The target was a substrate-binding domain-containing protein from Victivallis.

Target sequence: MPQLESSPADVLIVCPPSRPITPQEIVFAANSSKPVIFLGRNLVDASLHCTFRKYEFGMSLLVDYLKEKGHRKLAILSAEAPVGGNRIEAEAFVEYAAARECEVVRIPCTAEVGNYTPAIAHDALFHYLELHGADFTALFVISEYAAQGALLALSEHGLRVPEDVSVVGSGSALCAGYMHPPLTTVGVNQHESMAALARAIHHMWDRFDGGERIALFSIPKITERASVCTITKFNCPKHKENRI

Starting minibinder sequence: MEMYRQYLEDILELNKRSGKKITMIPPNDEPDVEKFEKVLKVLEKFQDKMMKLAAKGEEGQKEANKEREKLMKKLKKAESLEDMKKLVKEAIN

Modelled complex:
């Protein structure tokens, strides 16, 4: 961080690493002549200006959403490098599904920083479907960007979305609405988060030397589109369990 | 690469909405961080120009925000840190 100390900027923003904040970063912020704001932290520290993301809460919302629509056999395709929020989301999804008596199939997938993740998602899901078929009714893909490849793999196997397999992607509401079908997503809206941060900076401008600290929570939400359906039982007279 | 694009767009959005010069400090263990820091230095010059333009009054501020929006759109299409640096430099004139 020393090379940015000489920056003529009025405010410095520390981007979220996949690792915990180091003591050096805390000392830098404490001694900086400029306001220093940390993005995407899990802990509130009264000495730091921070924003926070409730990744686990997003997964709680997602599992409840899928269960409410009748899904019980879920799958996860973690096609992004397992760092930061991607790792937290993957772990929390499996944990919360189990706590709600949903099964989770983990589709084998290895991704690293710098990979083209739609291709990673495509190849992993295509191979899985060849071996097992769709032994799940809903698929959660990390990320919505990678979900493009998952949708292609489903189509190549003749599986319709949402009719045969429901699909949800993780991420902000960027281009998910232009996928085919438009993709239901879970995540924090990045545009709204930056707008809220800009308002906080503007409001705090003359008070950054004081004791007050920025603490903004970015709450994930489900943006419902066309990639998820409610599960219904086969309409077989002998197996009409709900009204006999 | 997508991470650094998002940082530049976030910086521009924050500067547009706040009227302040805001920059970002990437984690020093990220790939190509030194190259990105060079992009940030050029971006500081762009923001200085926008601040001077905004200081001329309400019409200057509208023009500064229009230039920030134009740059954000171009950055969406950049394919490398070199491209990003070039696009920012071109936006300075």
């Amino acid at each position: 961080m020393p090379q940015l100390e000489s920056s003529p900027a009025d405010v410095l923003i520390v981007c979220p690493p996949s690792r915990p904040i180091t003591p050096q970063e805390i000392v830098f912020a404490a001694n900086s002549s400029k306001p220093v704001i940390f993005l995407g932290r899990n802990l509130v520290d009264a000495s730091l200006h921070c924003t926070f993301r409730k990744y686990e809460f997003g997964m709680s919302l997602l599992v409840d959403y899928l269960k409410e629509k009748g899904h019980r056999k879920l799958a996860i395709l973690s096609a992004e490098a397992p760092v930061g929020g991607n790792r937290i989301e993957a772990e929390a999804f499996v944990e919360y599904a189990a706590a709600r008596e949903c099964e989770v199939v983990r589709i084998p997938c290895t991704a690293e920083v710098g990979n083209y993740t739609p291709a990673i998602a495509h190849d992993a899901l295509f191979h899985y479907l060849e071996l097992h078929g769709a032994d799940f009714t809903a698929l959660f893909v990390i990320s919505e960007y990678a979900a493009q490849g998952a949708l292609l793999a489903l189509s190549e196997h003749g599986l319709r979305v949402p009719e045969d397999v429901s699909v949800v992607g993780s991420g902000s509401a960027l281009c998910a609405g232009y996928m085919h079908p438009p993709l239901t997503t879970v995540g924090v809206n990045q545009h709204e988060s930056m707008a809220a941060l800009a308002r906080a900076i503007h409001h705090m401008w003359d008070r950054f030397d004081g004791g007050e600290r920025i603490a903004l929570f970015s709450i994930p939400k489900i943006t419902e589109r066309a990639s998820v359906c409610t599960i219904t039982k086969f309409n077989c007279p002998k197996h009409k369990e709900n009204r006999i | 690469m997508e991470m650094y694009r998002q940082y530049l767009e976030d910086i521009l959005e924050l500067n547009k909405r706040s009227g302040k010069k805001i920059t970002m400090i990437p984690p020093n263990d990220e790939p190509d961080v030194e190259k990105f820091e060079k992009v940030l230095k050029v971006l500081e010059k762009f923001q200085d120009k926008m601040m001077k333009l905004a200081a001329k009054g309400e019409e200057g501020q509208k023009e500064a925000n229009k230039e920030r929006e134009k740059l954000m759109k171009k950055l969406k299409k950049a394919e490398s840190l070199e491209d990003m640096k070039k696009l920012v430099k071109e936006a300075i004139n």

All structures and binding changes described here were computed predictions rather than measurements.

The first mutant carried E34K, in the binder's second helix, and its predicted outcome was an essentially unchanged complex. Neither glutamate nor lysine made a lasting contact with the target, which probably explained why reversing the charge mattered so little. The starting design remained the current lead.

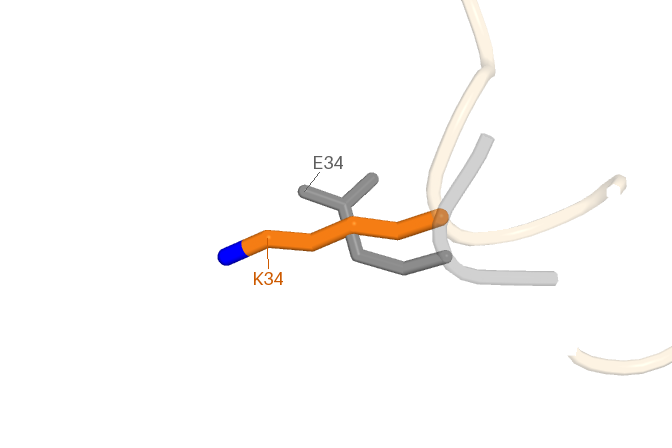
E34K, with the old side chain in gray and the new in orange; target residues, blue in the close-ups, lie too far away to be drawn here. In every panel, a dashed line is a polar contact in that particular model; the text goes by what most predictions agree on, which may be fewer bonds.

Given L14F and E44Q together, the binder was predicted to bind far worse, and both were discarded. Binder L14, in the first helix, had rested against target M194, L197 and A198, while E44 had hydrogen-bonded to target S7. The mutant could not be placed reliably on the target. A phenyl ring may have been too bulky for the leucine's site, but neither substitution was tested alone.

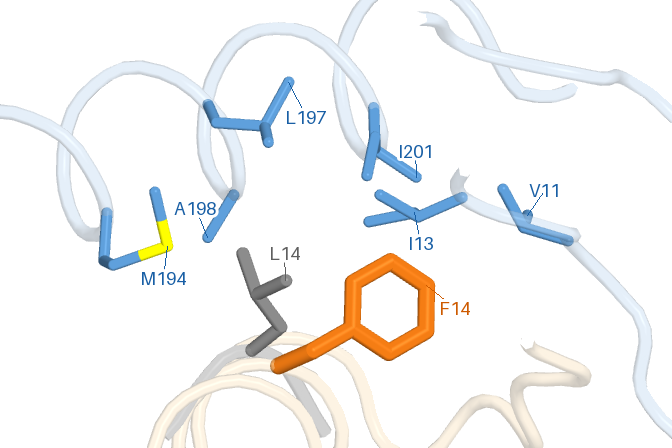
L14F, laid onto the earlier design's pose, near target M194, L197, A198 and I201.

With Q6R, K20A and T23V, the modelled interaction was undermined, and the current lead stood. Binder positions 6 and 20 now only grazed their former partners, target Q190 and W205. V23, in the binder's strand, kept the backbone hydrogen bonds to target V11 and I13 but exchanged contact with A9 for L12. The binder also moved, losing its D29 salt bridge to target R19 and its E44 hydrogen bond to target S7. No single substitution could be blamed.

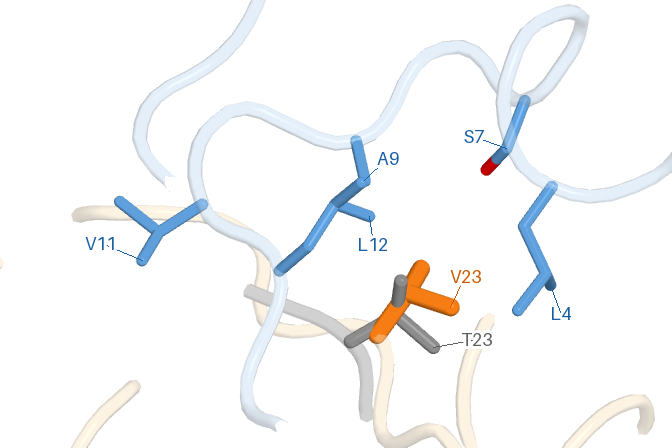
T23V beside target A9, V11 and L12.

The K20E mutant was predicted to perform worse than the current lead and was set aside. In the loop before the binder's strand, glutamate still touched target W205, as lysine had, but neighboring binder K21 lost a backbone hydrogen bond to target D10. A negative charge may have been unwelcome so near that aspartate.

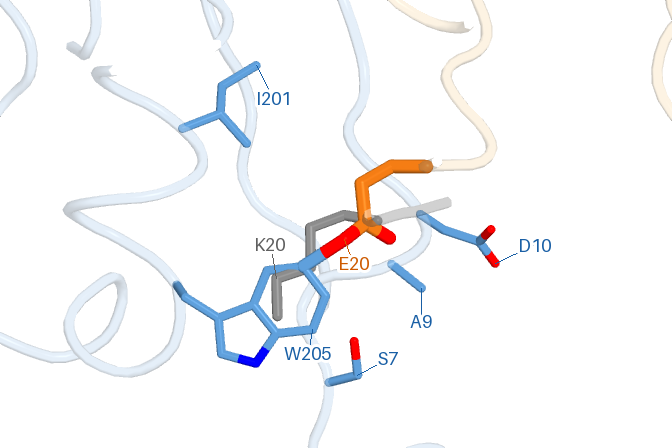
K20E near target D10, I201 and W205.

For R17E, in the first helix, the computed stability of the complex was about the same, so the arginine stayed. It had hydrogen-bonded to target H191 and touched A195 and A198. Glutamate retained only A198, which binder S18 now also reached. The hydrogen bond therefore appeared dispensable.

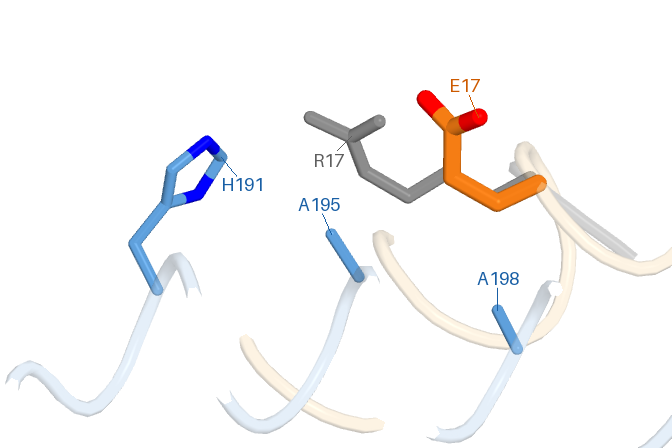
R17E facing target H191, A195 and A198.

Given Y7F, the binder was expected to bind better, and this mutant became the current lead. Both rings, projecting from the first helix, lay against target C15, so removing the hydroxyl preserved the local contact. Farther along, binder L14 reached target I13, and binder S18 reached A198 and I201, although the D29 salt bridge and the contact of binder I25 with target F28 disappeared. The helix may have settled more snugly, but the contacts at position 7 did not explain the gain.

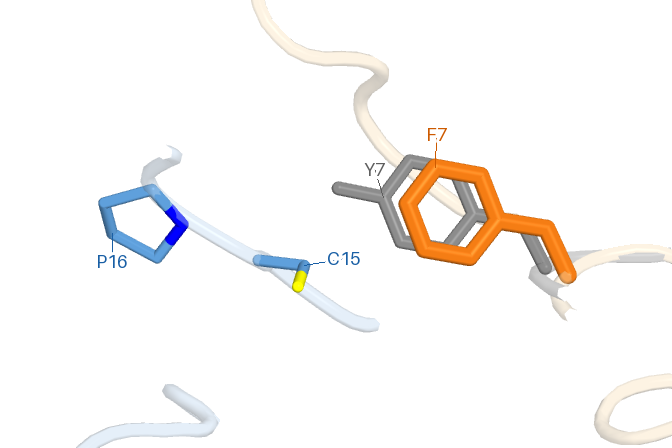
Y7F beside target C15 and P16.

After R17Y, the predicted interaction was largely undisturbed, and the substitution was not kept. Arginine had touched target A195 and A198, whereas tyrosine lay against H191 and A195. One patch of contact had apparently been traded for another of similar value.

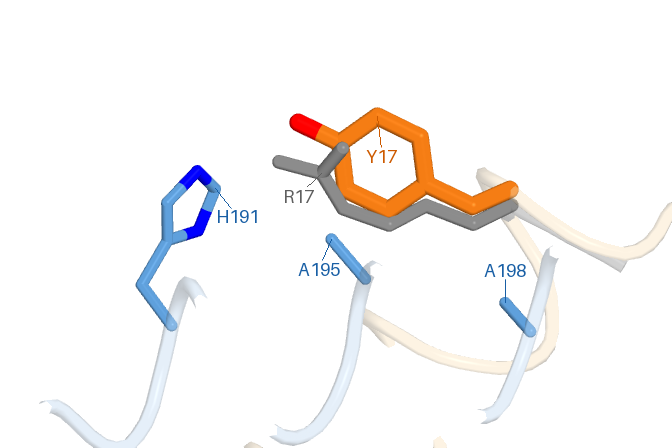
R17Y alongside target H191, A195 and A198.

The K21M mutant fared worse than the current lead in the prediction and was dropped. At this loop position, methionine preserved lysine's contacts with target P8 and A9 and its backbone hydrogen bonds to D10 and V11. Elsewhere, binder I25 regained target F28, but binder L14, S18 and K20 lost touch with target I13, I201 and D10, respectively. Lysine's positive charge may have helped hold the loop near the acidic target D10.

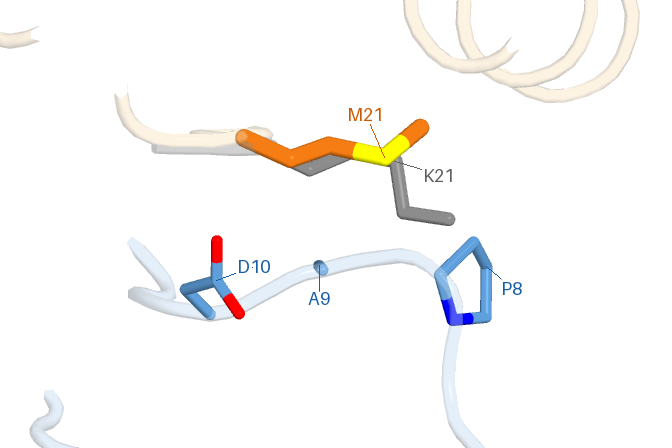
K21M next to target P8, A9 and D10.

The predicted outcome of K20F was a destabilized complex, so lysine was retained. Phenylalanine kept the contacts with target D10 and W205 and added I201, yet the extra contact brought no benefit. Taken with K20E, this suggested that position 20 favored a flexible, positively charged side chain near target D10.

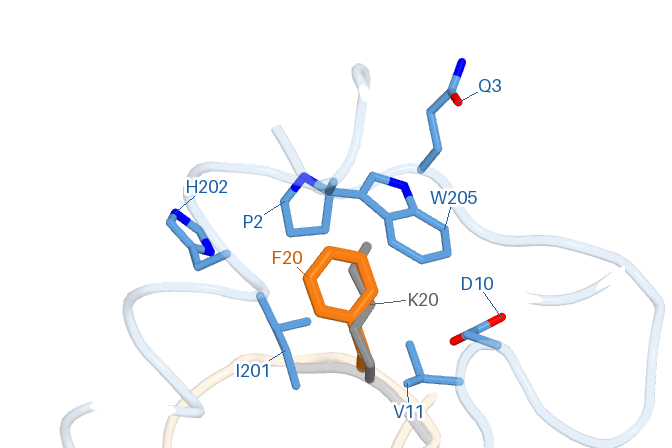
K20F among target D10, I201 and W205.

When the binder received E13L and E79K, it was predicted to bind better, and the pair entered the current lead. In the first helix, glutamate had only brushed target H191 and M194, while leucine settled against both and against A195. Binder S18 also gained a backbone hydrogen bond to target H202. Loop position 79 had no persistent target contact before or after. Better nonpolar packing by leucine was the likelier explanation, although the two substitutions were never separated.

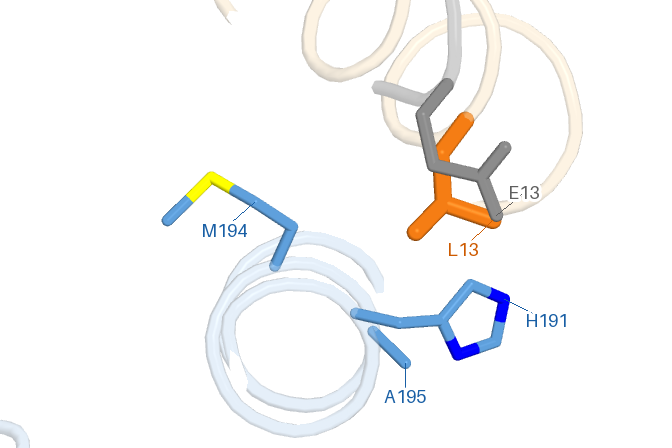
E13L against target H191, M194 and A195.

Owing to F7Y and K21M, the computed interaction was weakened, and neither was adopted. Tyrosine still touched target C15, and methionine reproduced the lysine's contacts with target P8 through V11. Binder I22 gained contact with target I13 as binder L14 lost it. These small changes explained little, but the result agreed with the earlier comparisons favoring F7 and K21.

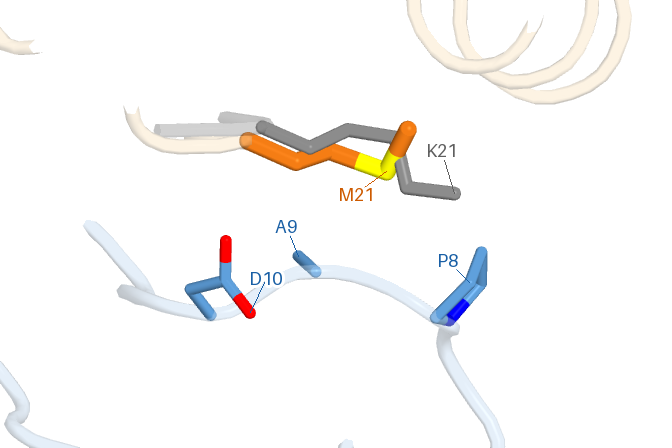
K21M beside target P8, A9 and D10.

The mutant combining F7Y with R17Y was predicted to perform on par with the current lead, which was kept. Binder R17 had by now come close to the like-charged target R199. Tyrosine removed that pairing, hydrogen-bonded to target H191 and lay against H191, M194 and A195. Position 7 still touched target C15, while binder Q6 and D10 lost their packing against target Q190. A benefit at position 17 may have offset a cost at position 7, although R17Y alone had earlier been neutral.

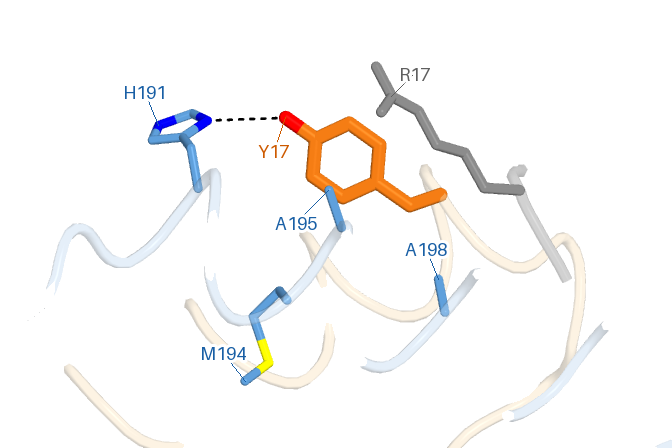
R17Y near target H191, M194, A195 and A198.

The modelled outcome of E2R, R5I and R17Y was a stabilized complex, and all three passed into the current lead. At the start of the first helix, E2 had touched only target Y145. Arginine kept that contact, reached the acidic E80 and hydrogen-bonded to S143. Position 5, previously without a steady partner, now laid an isoleucine against target Y145, and Y17 again engaged H191, M194 and A195.

The binder settled into a different position, with its M1 forming backbone hydrogen bonds to target G114 and N115 and its M3 touching V113, although some packing against target Q190 and A195 was lost. Since R17Y had brought no net gain in earlier mutants, the new N-terminal contacts seemed the likelier cause, but no substitution could be credited individually.

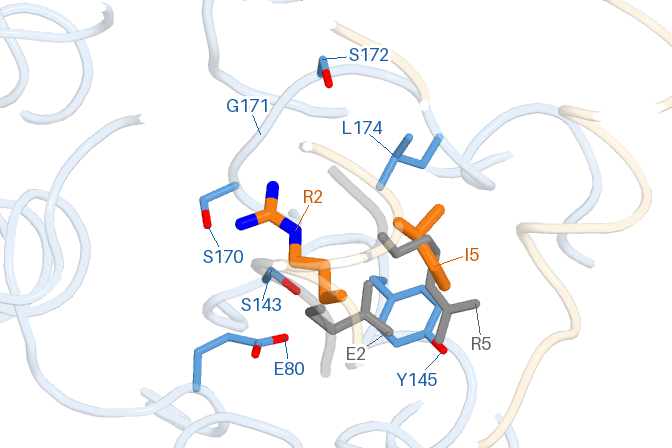
E2R and R5I, with the old binder laid onto the new pose, near target E80, S143 and Y145.

Given Y17F, I25D and M51E, the binder was expected to bind far worse, and the set was rejected. No trustworthy arrangement of the complex emerged. Y17F removed the hydroxyl available to bond with target H191, and M51E placed an acid where the second helix had grazed target D10. I25D, just after the binder's strand, put a charge where isoleucine had nestled among target M1, L4, V14 and F28. Burying that charge was plausibly costly, though all three could have contributed.

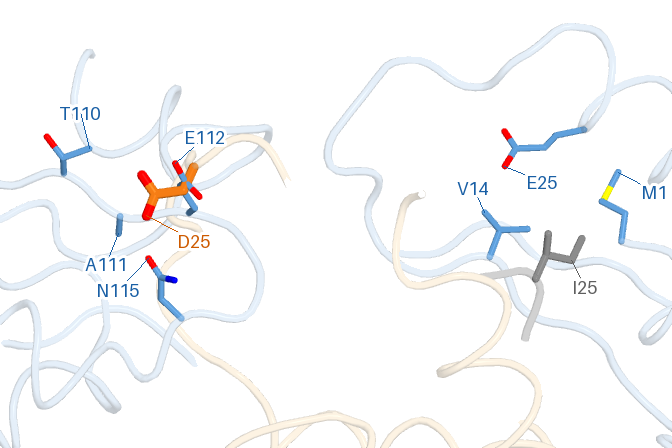
I25D, laid onto the earlier design's pose, near target M1, V14 and E25.

With I25N alone, the predicted interaction was undermined, so isoleucine stayed. Asparagine preserved the backbone hydrogen bonding to target I13 but, of the nonpolar cluster, touched only L4. The binder's N-terminus also lost its hold on target V113, G114 and N115. Position 25 thus appeared to need a hydrophobic side chain, consistent with the mutant containing I25D.

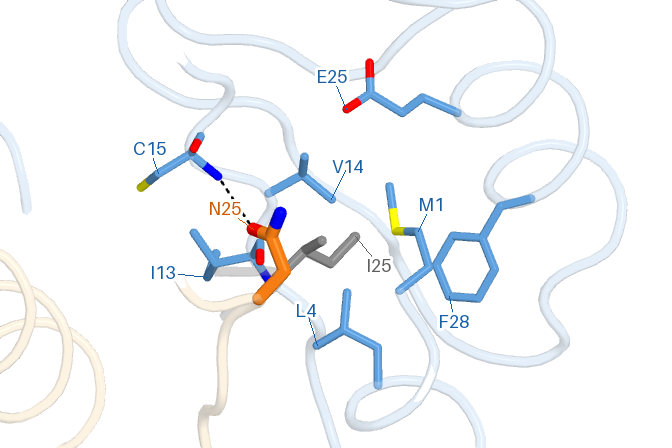
I25N among target M1, L4, V14 and F28.

The mutant bearing I22F and E44M was predicted to perform about as well as the current lead and was not carried forward. In the binder's strand, phenylalanine kept isoleucine's contacts with target V11 and I13 and reached I201, which binder L14 no longer touched. Methionine exchanged the hydrogen bond to target S7 for contact with P8 and A9. These trades seemed roughly to balance.

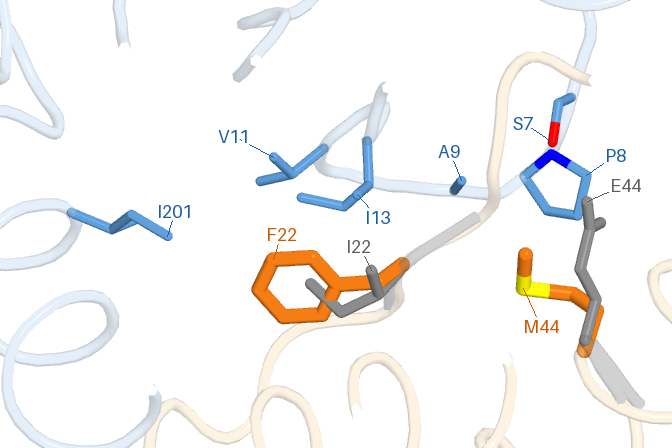
I22F and E44M near target S7, P8, A9, V11, I13 and I201.

The best design overall therefore carried E2R, R5I, Y7F, E13L, R17Y and E79K. It was predicted to bind far better than the starting design, with a confidently modelled interface.

Final sequence: MRMYIQFLEDILLLNKYSGKKITMIPPNDEPDVEKFEKVLKVLEKFQDKMMKLAAKGEEGQKEANKEREKLMKKLKKAKSLEDMKKLVKEAIN

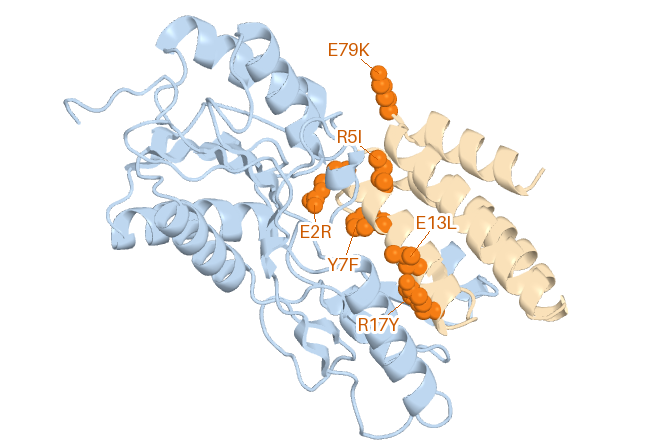
The final complex, with the target in pale blue, the binder in pale orange and side chains that differ from the start as orange spheres.

For this target, the predictions favored a binder whose residues 21 to 25 paired backbone to backbone with target D10 through I13. That segment was best served by a hydrophobic side chain at position 25, facing target M1, L4, V14 and F28, and by lysines at 20 and 21, near target D10. Position 22 accepted isoleucine or, alongside E44M, phenylalanine.

They also favored a binder helix presenting leucines at 13 and 14 to the target helix spanning Q190 to I201, with binder D10 hydrogen-bonding to Q190 and phenylalanine at 7 against target C15. Position 17 was tolerant, although tyrosine fitted against target H191 and avoided a like charge near R199. At the N-terminus, the favored combination placed arginine at 2 near target E80 and S143 and isoleucine at 5 against Y145.

The predictions argued against polar residues at position 25, glutamate or phenylalanine at 20, and methionine at 21. Less certainly, because it was tried only with another substitution, they also argued against an aromatic ring at position 14.